The starting design is a 63-residue minibinder with two helices, and the model cannot place it reliably on its target, a HAMP domain-containing protein from Nostoc. All structures and binding outcomes here come from computation, not from experiment.

Target sequence: MSLSIAIATLLAIYTSQAIARPIQAVTHVAQQVTEESNFDLQAPVTTNDEVGILVTSLNRLILEVQQLITVQNDANEQLEVYSQVLEEKVRERTRELNEKNLSLKMALEELRCTQPQVGETEENSDKT

Starting design: MNDSDSSEEEKLKAISSLISIISLGLDILDKIDKLGDGPKAEIAKASAIEVIEISISLIYDIL

Predicted starting complex, target first:
Amino acid sequence: MSLSIAIATLLAIYTSQAIARPIQAVTHVAQQVTEESNFDLQAPVTTNDEVGILVTSLNRLILEVQQLITVQNDANEQLEVYSQVLEEKVRERTRELNEKNLSLKMALEELRCTQPQVGETEENSDKT
Amino acid sequence: MNDSDSSEEEKLKAISSLISIISLGLDILDKIDKLGDGPKAEIAKASAIEVIEISISLIYDIL
Repeated sequence: MSLSIAIATLLAIYTSQAIARPIQAVTHVAQQVTEESNFDLQAPVTTNDEVGILVTSLNRLILEVQQLITVQNDANEQLEVYSQVLEEKVRERTRELNEKNLSLKMALEELRCTQPQVGETEENSDKT
Repeated sequence: MNDSDSSEEEKLKAISSLISIISLGLDILDKIDKLGDGPKAEIAKASAIEVIEISISLIYDIL
């Protein structure tokens, strides 16, 4: 059997990998970036042809997406700060309204105590 | 330079990989829409379209 078939098979496999291998390496890095959300990864630029241009463009895309993620995280942090400021303002306004409500209740109580009724004694019509 | 006459199988493997890169570019376009609007998002979309266009161009070169 066939040493020559084995050799031909190995040569075909090697030749296939030499042509497809740079593109497959780029695909592997791109898949890792997407699946692991690891935008710190970059594919090596190993050729000077259109495949090399593809790798360079992909690496730039990865960096631009990383920058977008950073901007989104900064915006979320700012929303947390604004939420804290709003919460404090609501708390302060609620306190002011409660104090005003208490002051109104005290004033109403003073008006009741100063009504022109027989001073120290309450009169019930029921006496009664 | 490489005359080749690469085998049909080698062409199909390269095309399959390029289709995967195009699919990735489309997934990244969708992700960019979820990350926000603005000049940086538009630059990132343009870069994704460039990756897709180069991948399509490479498929034509192989065919």

Every substitution is made in the binder, and each mutant is compared with the current lead, initially the starting design.

## Mutant 1

What happens with S to A at position 16 in the first helix, plus V to I at 51 and S to A at 55 in the second? None has a known contact.

Result: Predicted binding is reduced. Alanine generally suits helices, but the binder remains unplaced, and the three effects cannot be separated.

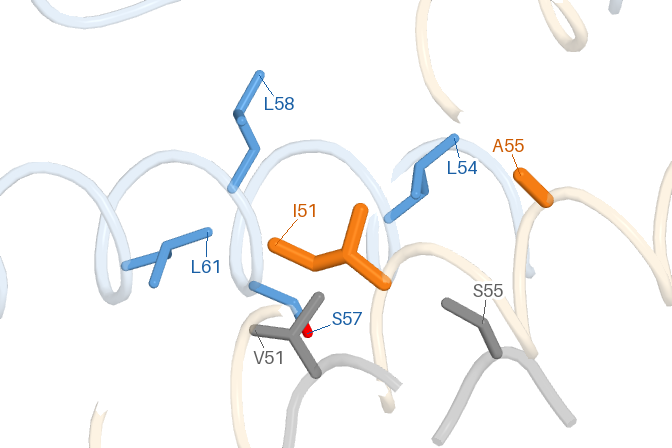
V to I at 51 and S to A at 55 near target L54, S57, L58 and L61, with old side chains gray, new ones orange and target residues blue, as in all close-ups. In every panel, a dashed line is a polar contact in that particular model; some don't hold up in repeat predictions, and the text doesn't count them.

## Mutant 2

How does A to K at position 44 fare? This second-helix alanine has no assigned partner.

Result: The mutant is predicted to bind more weakly. Lysine adds length and charge, but no dependable pose shows which matters.

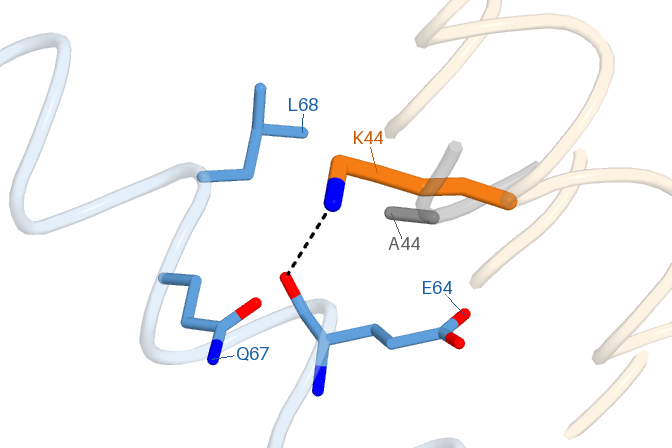
A to K at 44, with target E64, Q67 and L68.

## Mutant 3

What about I to T at position 21, L to K at 35 and S to P at 47, all without established contacts?

Result: The combination is predicted to be deleterious, and placement stays uncertain. Losing first-helix hydrophobic groups could hurt, as could proline disrupting the second helix.

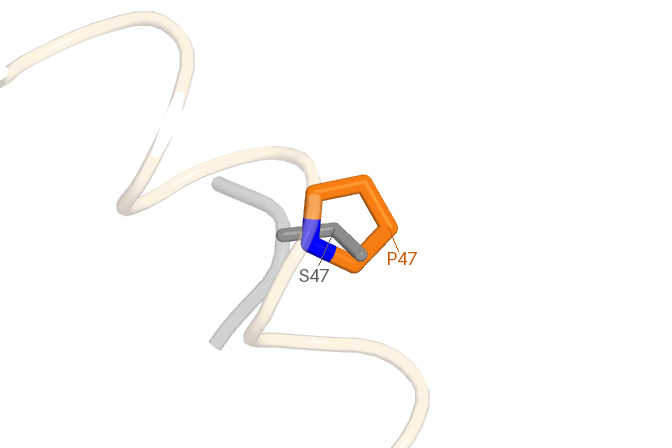
S to P at 47, with the old binder overlaid on the new pose and no target residue near enough to draw.

## Mutant 4

What does A to M at position 48 do? The alanine sits in the second helix, its partners unknown.

Result: The mutant is less likely to bind, by the model. The longer, flexible side chain brings no reliable pose.

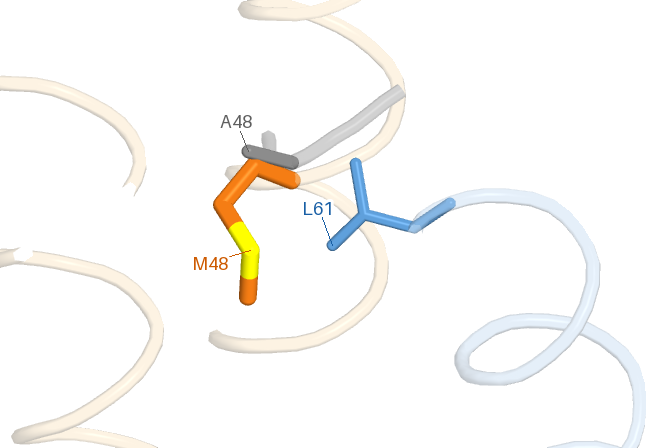
A to M at 48, with target L61.

## Mutant 5

And A to W at position 48, replacing the same alanine?

Result: This mutant is inferior by the score and also unplaced. Since both larger residues lose, room here may be limited.

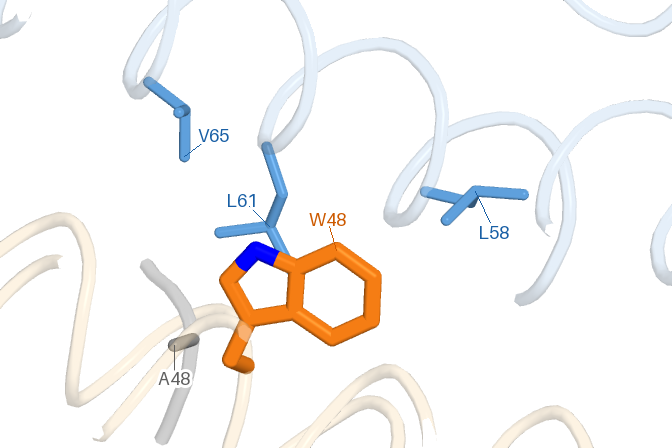
A to W at 48, with target L58, L61 and V65.

## Mutant 6

What follows from L to H at position 24, a first-helix site with no defined contacts?

Result: Predicted binding is essentially unchanged. The polar ring leaves the pose unresolved.

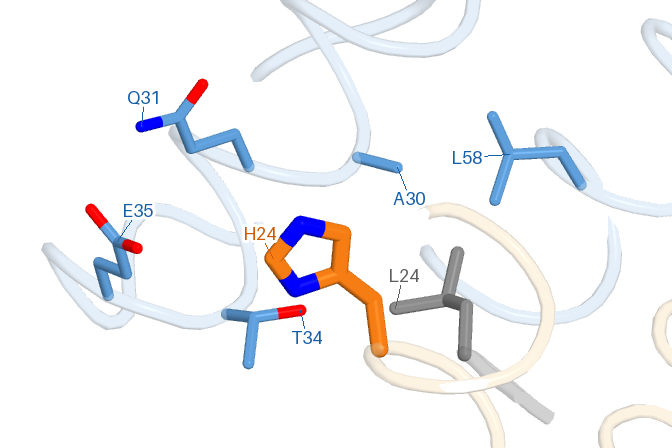
L to H at 24, with target A30, Q31, T34, E35 and L58.

## Mutant 7

What if L to A at position 24 joins K to D at 31 and S to K at 47? None of the old residues has a known partner.

Result: The set is predicted to be neutral, so the current lead stays, although a pose does emerge. Binder A24 meets target A30, while binder D31 holds no consistent contact. Binder K47 rests on target L61 near the similarly charged target R60, where repulsion might offset the packing.

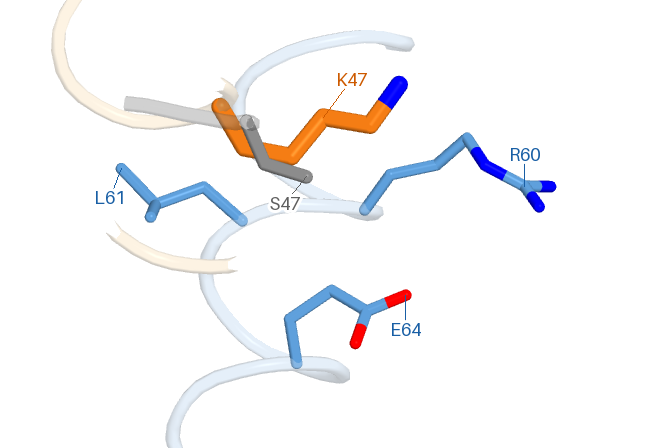
S to K at 47, with target R60, L61 and E64.

## Mutant 8

How do L to S at position 18, I to F at 32 and A to D at 41 fare? These sites span both helices and lack assigned contacts.

Result: Predicted binding is reduced, with no trustworthy pose. Lost hydrophobic surface, added bulk or the new charge could each be responsible.

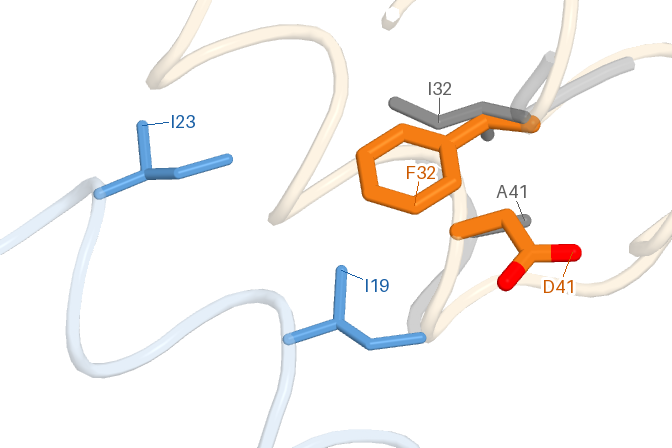
I to F at 32 and A to D at 41, with the old binder overlaid on the new pose and target I19 and I23 drawn.

## Mutant 9

What about S to T at position 17, I to L at 21 and L to Q at 35, first-helix sites whose partners are undetermined?

Result: The mutant is predicted to bind more weakly. It remains unplaced, so contacts offer no explanation.

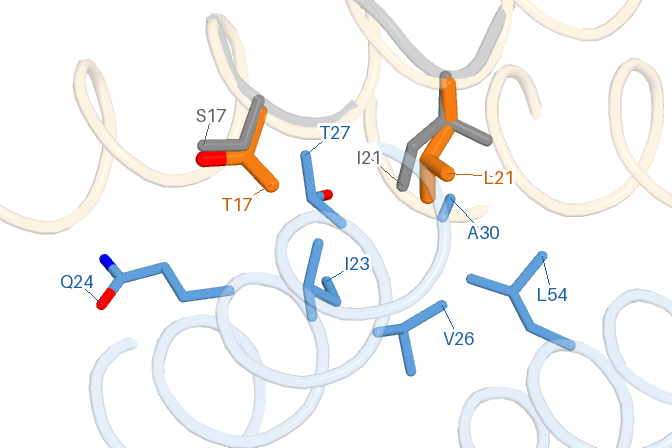
I to L at 21 and S to T at 17, with the old binder overlaid on the new pose and target I23, Q24, V26, T27, A30 and L54 drawn.

## Mutant 10

What does S to R at position 47 do? This second-helix serine has no established contact.

Result: Predicted binding is improved, and this mutant becomes the current lead. The binder now has a defined pose, with its R47 lying against target S57, R60, L61 and E64. A salt bridge to E64, together with that packing, probably outweighs repulsion from R60. The lysine in mutant 7 shows no such bridge, though it comes with other substitutions.

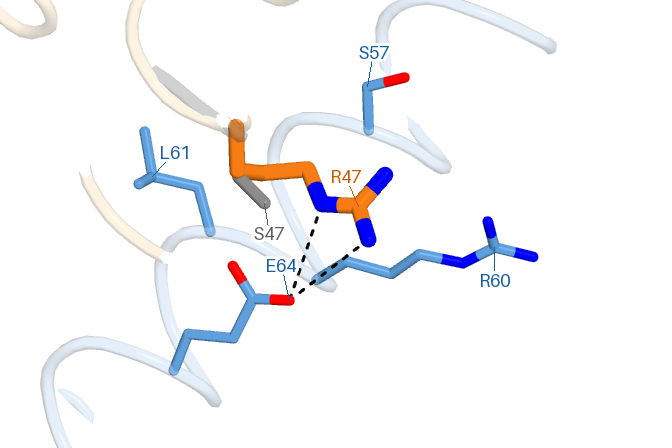
S to R at 47, with target S57, R60, L61 and E64.

## Mutant 11

How does I to K at position 21 fare? In the current lead, this first-helix isoleucine nestles against target V26 and L54.

Result: The mutant is far less likely to bind, by the model, and the defined pose disappears. Burying a charge against these hydrophobic residues is probably costly.

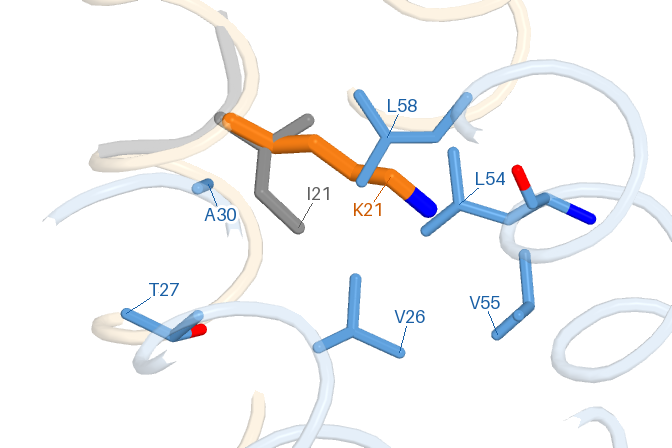
I to K at 21, with the mutant overlaid on the earlier pose and target V26, T27, A30, L54, V55 and L58 drawn.

## Mutant 12

What about E to Q at position 10? This first-helix glutamate only grazes target S16, A20 and Q24.

Result: The substitution is predicted to be neutral. Glutamine brushes the same residues, and binder D3 picks up target I13. The charge at 10 seems to matter little here.

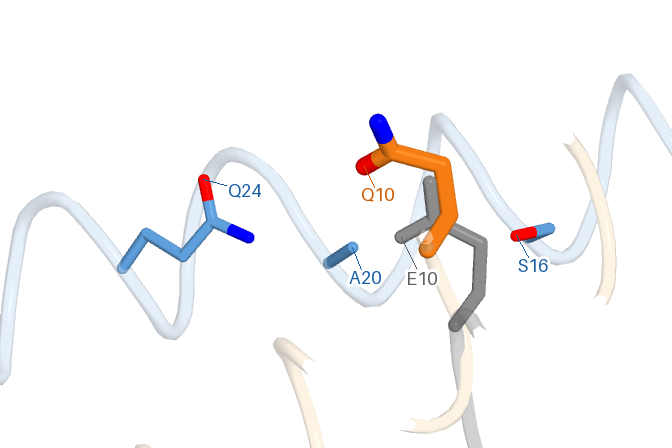
E to Q at 10, with target S16, A20 and Q24.

## Mutant 13

And E to P at position 10, replacing that same lightly engaged glutamate?

Result: The mutant is predicted to bind more weakly, even though proline sits against target S16. Unlike glutamate or glutamine, proline cannot donate a backbone hydrogen bond, so it may unsettle the helix.

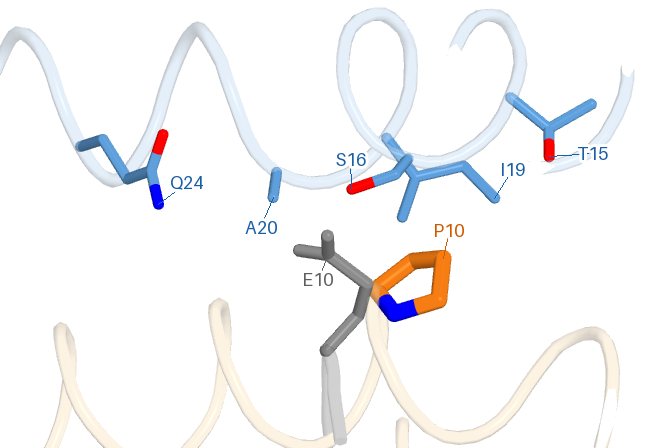
E to P at 10, with target T15, S16, I19, A20 and Q24.

## Mutant 14

What happens with L to F at position 24, where leucine contacts target A30 and T34?

Result: Predicted binding is greatly improved, making this the current lead. Phenylalanine keeps target A30 and trades T34 for V33 and L58. Elsewhere, binder S17 gains target I23, binder I21 gains target T27, and binder K31 gains target V65. The large nonpolar ring probably fills a hydrophobic pocket and seats the whole helix. Histidine and alanine, tried on the unplaced starting design, offer less nonpolar surface.

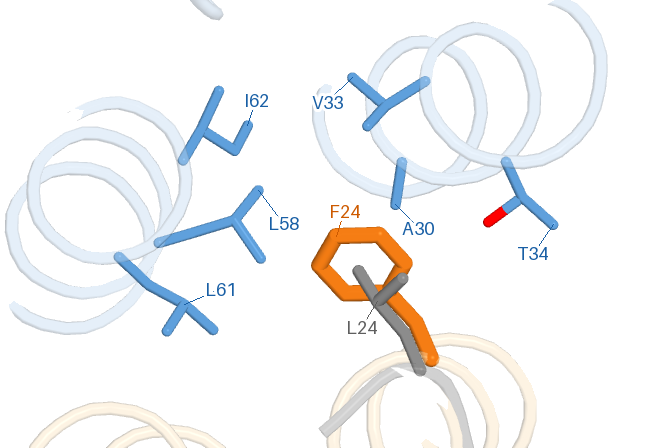
L to F at 24, with target A30, V33, T34, L58, L61 and I62.

## Mutant 15

What does D to H at position 3 do? Near the binder's tip, the aspartate skims target T9 and I13.

Result: Predicted binding is about the same, and the substitution is not kept. Histidine leans on target T9 and binder E10 meets target S16, but these peripheral contacts apparently add little.

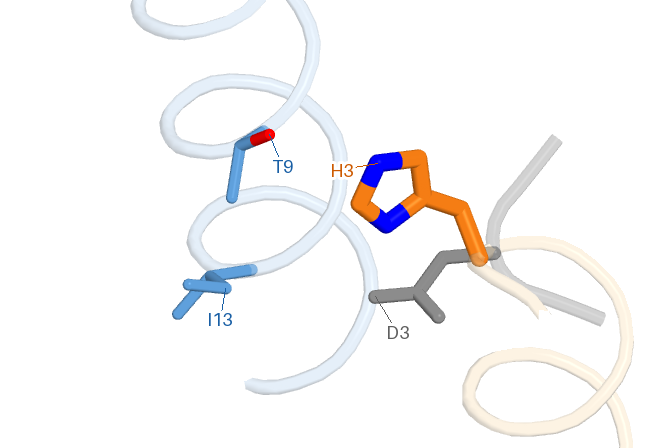
D to H at 3, with target T9 and I13.

## Mutant 16

How about K to L at position 40? This second-helix lysine has only glancing contact with target L68 and V71.

Result: The substitution is predicted to be neutral and is left behind. Leucine lies against target Q67 and L68, and binder I43 reaches target E64. Extra packing at this edge may be too exposed to help.

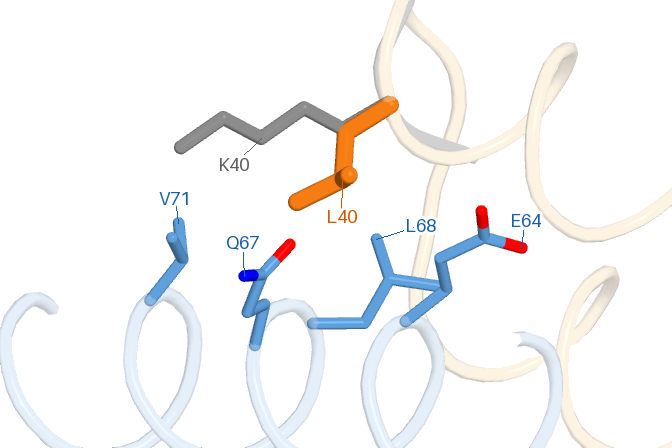
K to L at 40, with target E64, Q67, L68 and V71.

## Mutant 17

What comes of S to E at position 7, S to G at 17 and I to L at 54? Binder S7 has no stable partner. Binder S17 touches target I23 and T27, with a backbone hydrogen bond to T27, and binder I54 lies against target I53 and L54.

Result: The mutant is superior by the score and becomes the current lead. Binder E7 reaches target L11, glycine keeps the T27 bond without the packing, and leucine retains isoleucine's partners.

Binder D3 now meets target A8, while binder E10 gains target T15 and a hydrogen bond to target S16. Binder I21 loses target T27, and binder S57 loses its hydrogen bond to target E50. The first helix may settle more closely, but no single substitution can be credited.

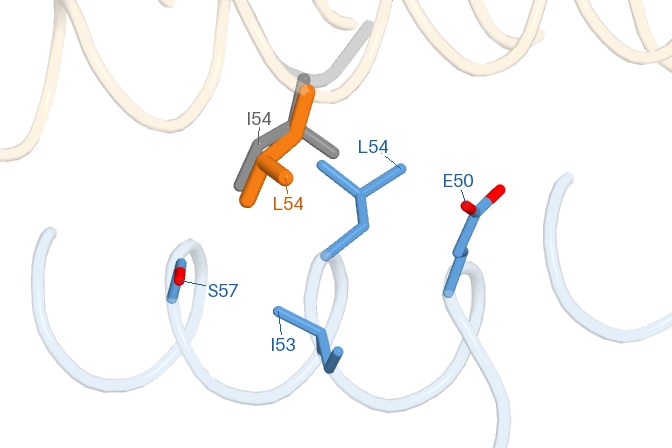
I to L at 54, with target E50, I53, L54 and S57.

## What the target wants

The best design is mutant 17, which carries E7, G17, F24, R47 and L54. It has a confidently modelled interface and is predicted to bind much more tightly than the start.

Final design: MNDSDSEEEEKLKAISGLISIISFGLDILDKIDKLGDGPKAEIAKARAIEVIELSISLIYDIL

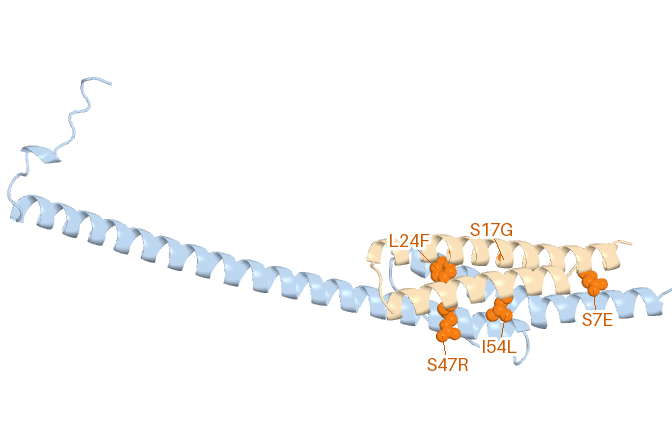
The final complex, with the target pale blue, the binder pale orange and side chains differing from the start as orange spheres.

The predictions favor a hydrophobic face laid along the target's helices. The strongest evidence is for phenylalanine at binder position 24, against target A30, V33 and L58, and a nonpolar residue such as isoleucine at 21, against target V26 and L54. Binder L18, I28, I32, L35, V51, L54, L58 and I62 extend that face, though none is tested alone.

Beside this core, the predictions favor arginine at binder position 47, pairing with target E64, and a small residue at 48, facing target L61. Binder K13 and G17 add backbone hydrogen bonds to target Q24 and T27.

The model argues against charge at binder position 21, proline at 10, lysine at 44 and bulk at 48, the last two judged only on the unplaced start. Added edge contacts at 3 and 40 bring no predicted gain.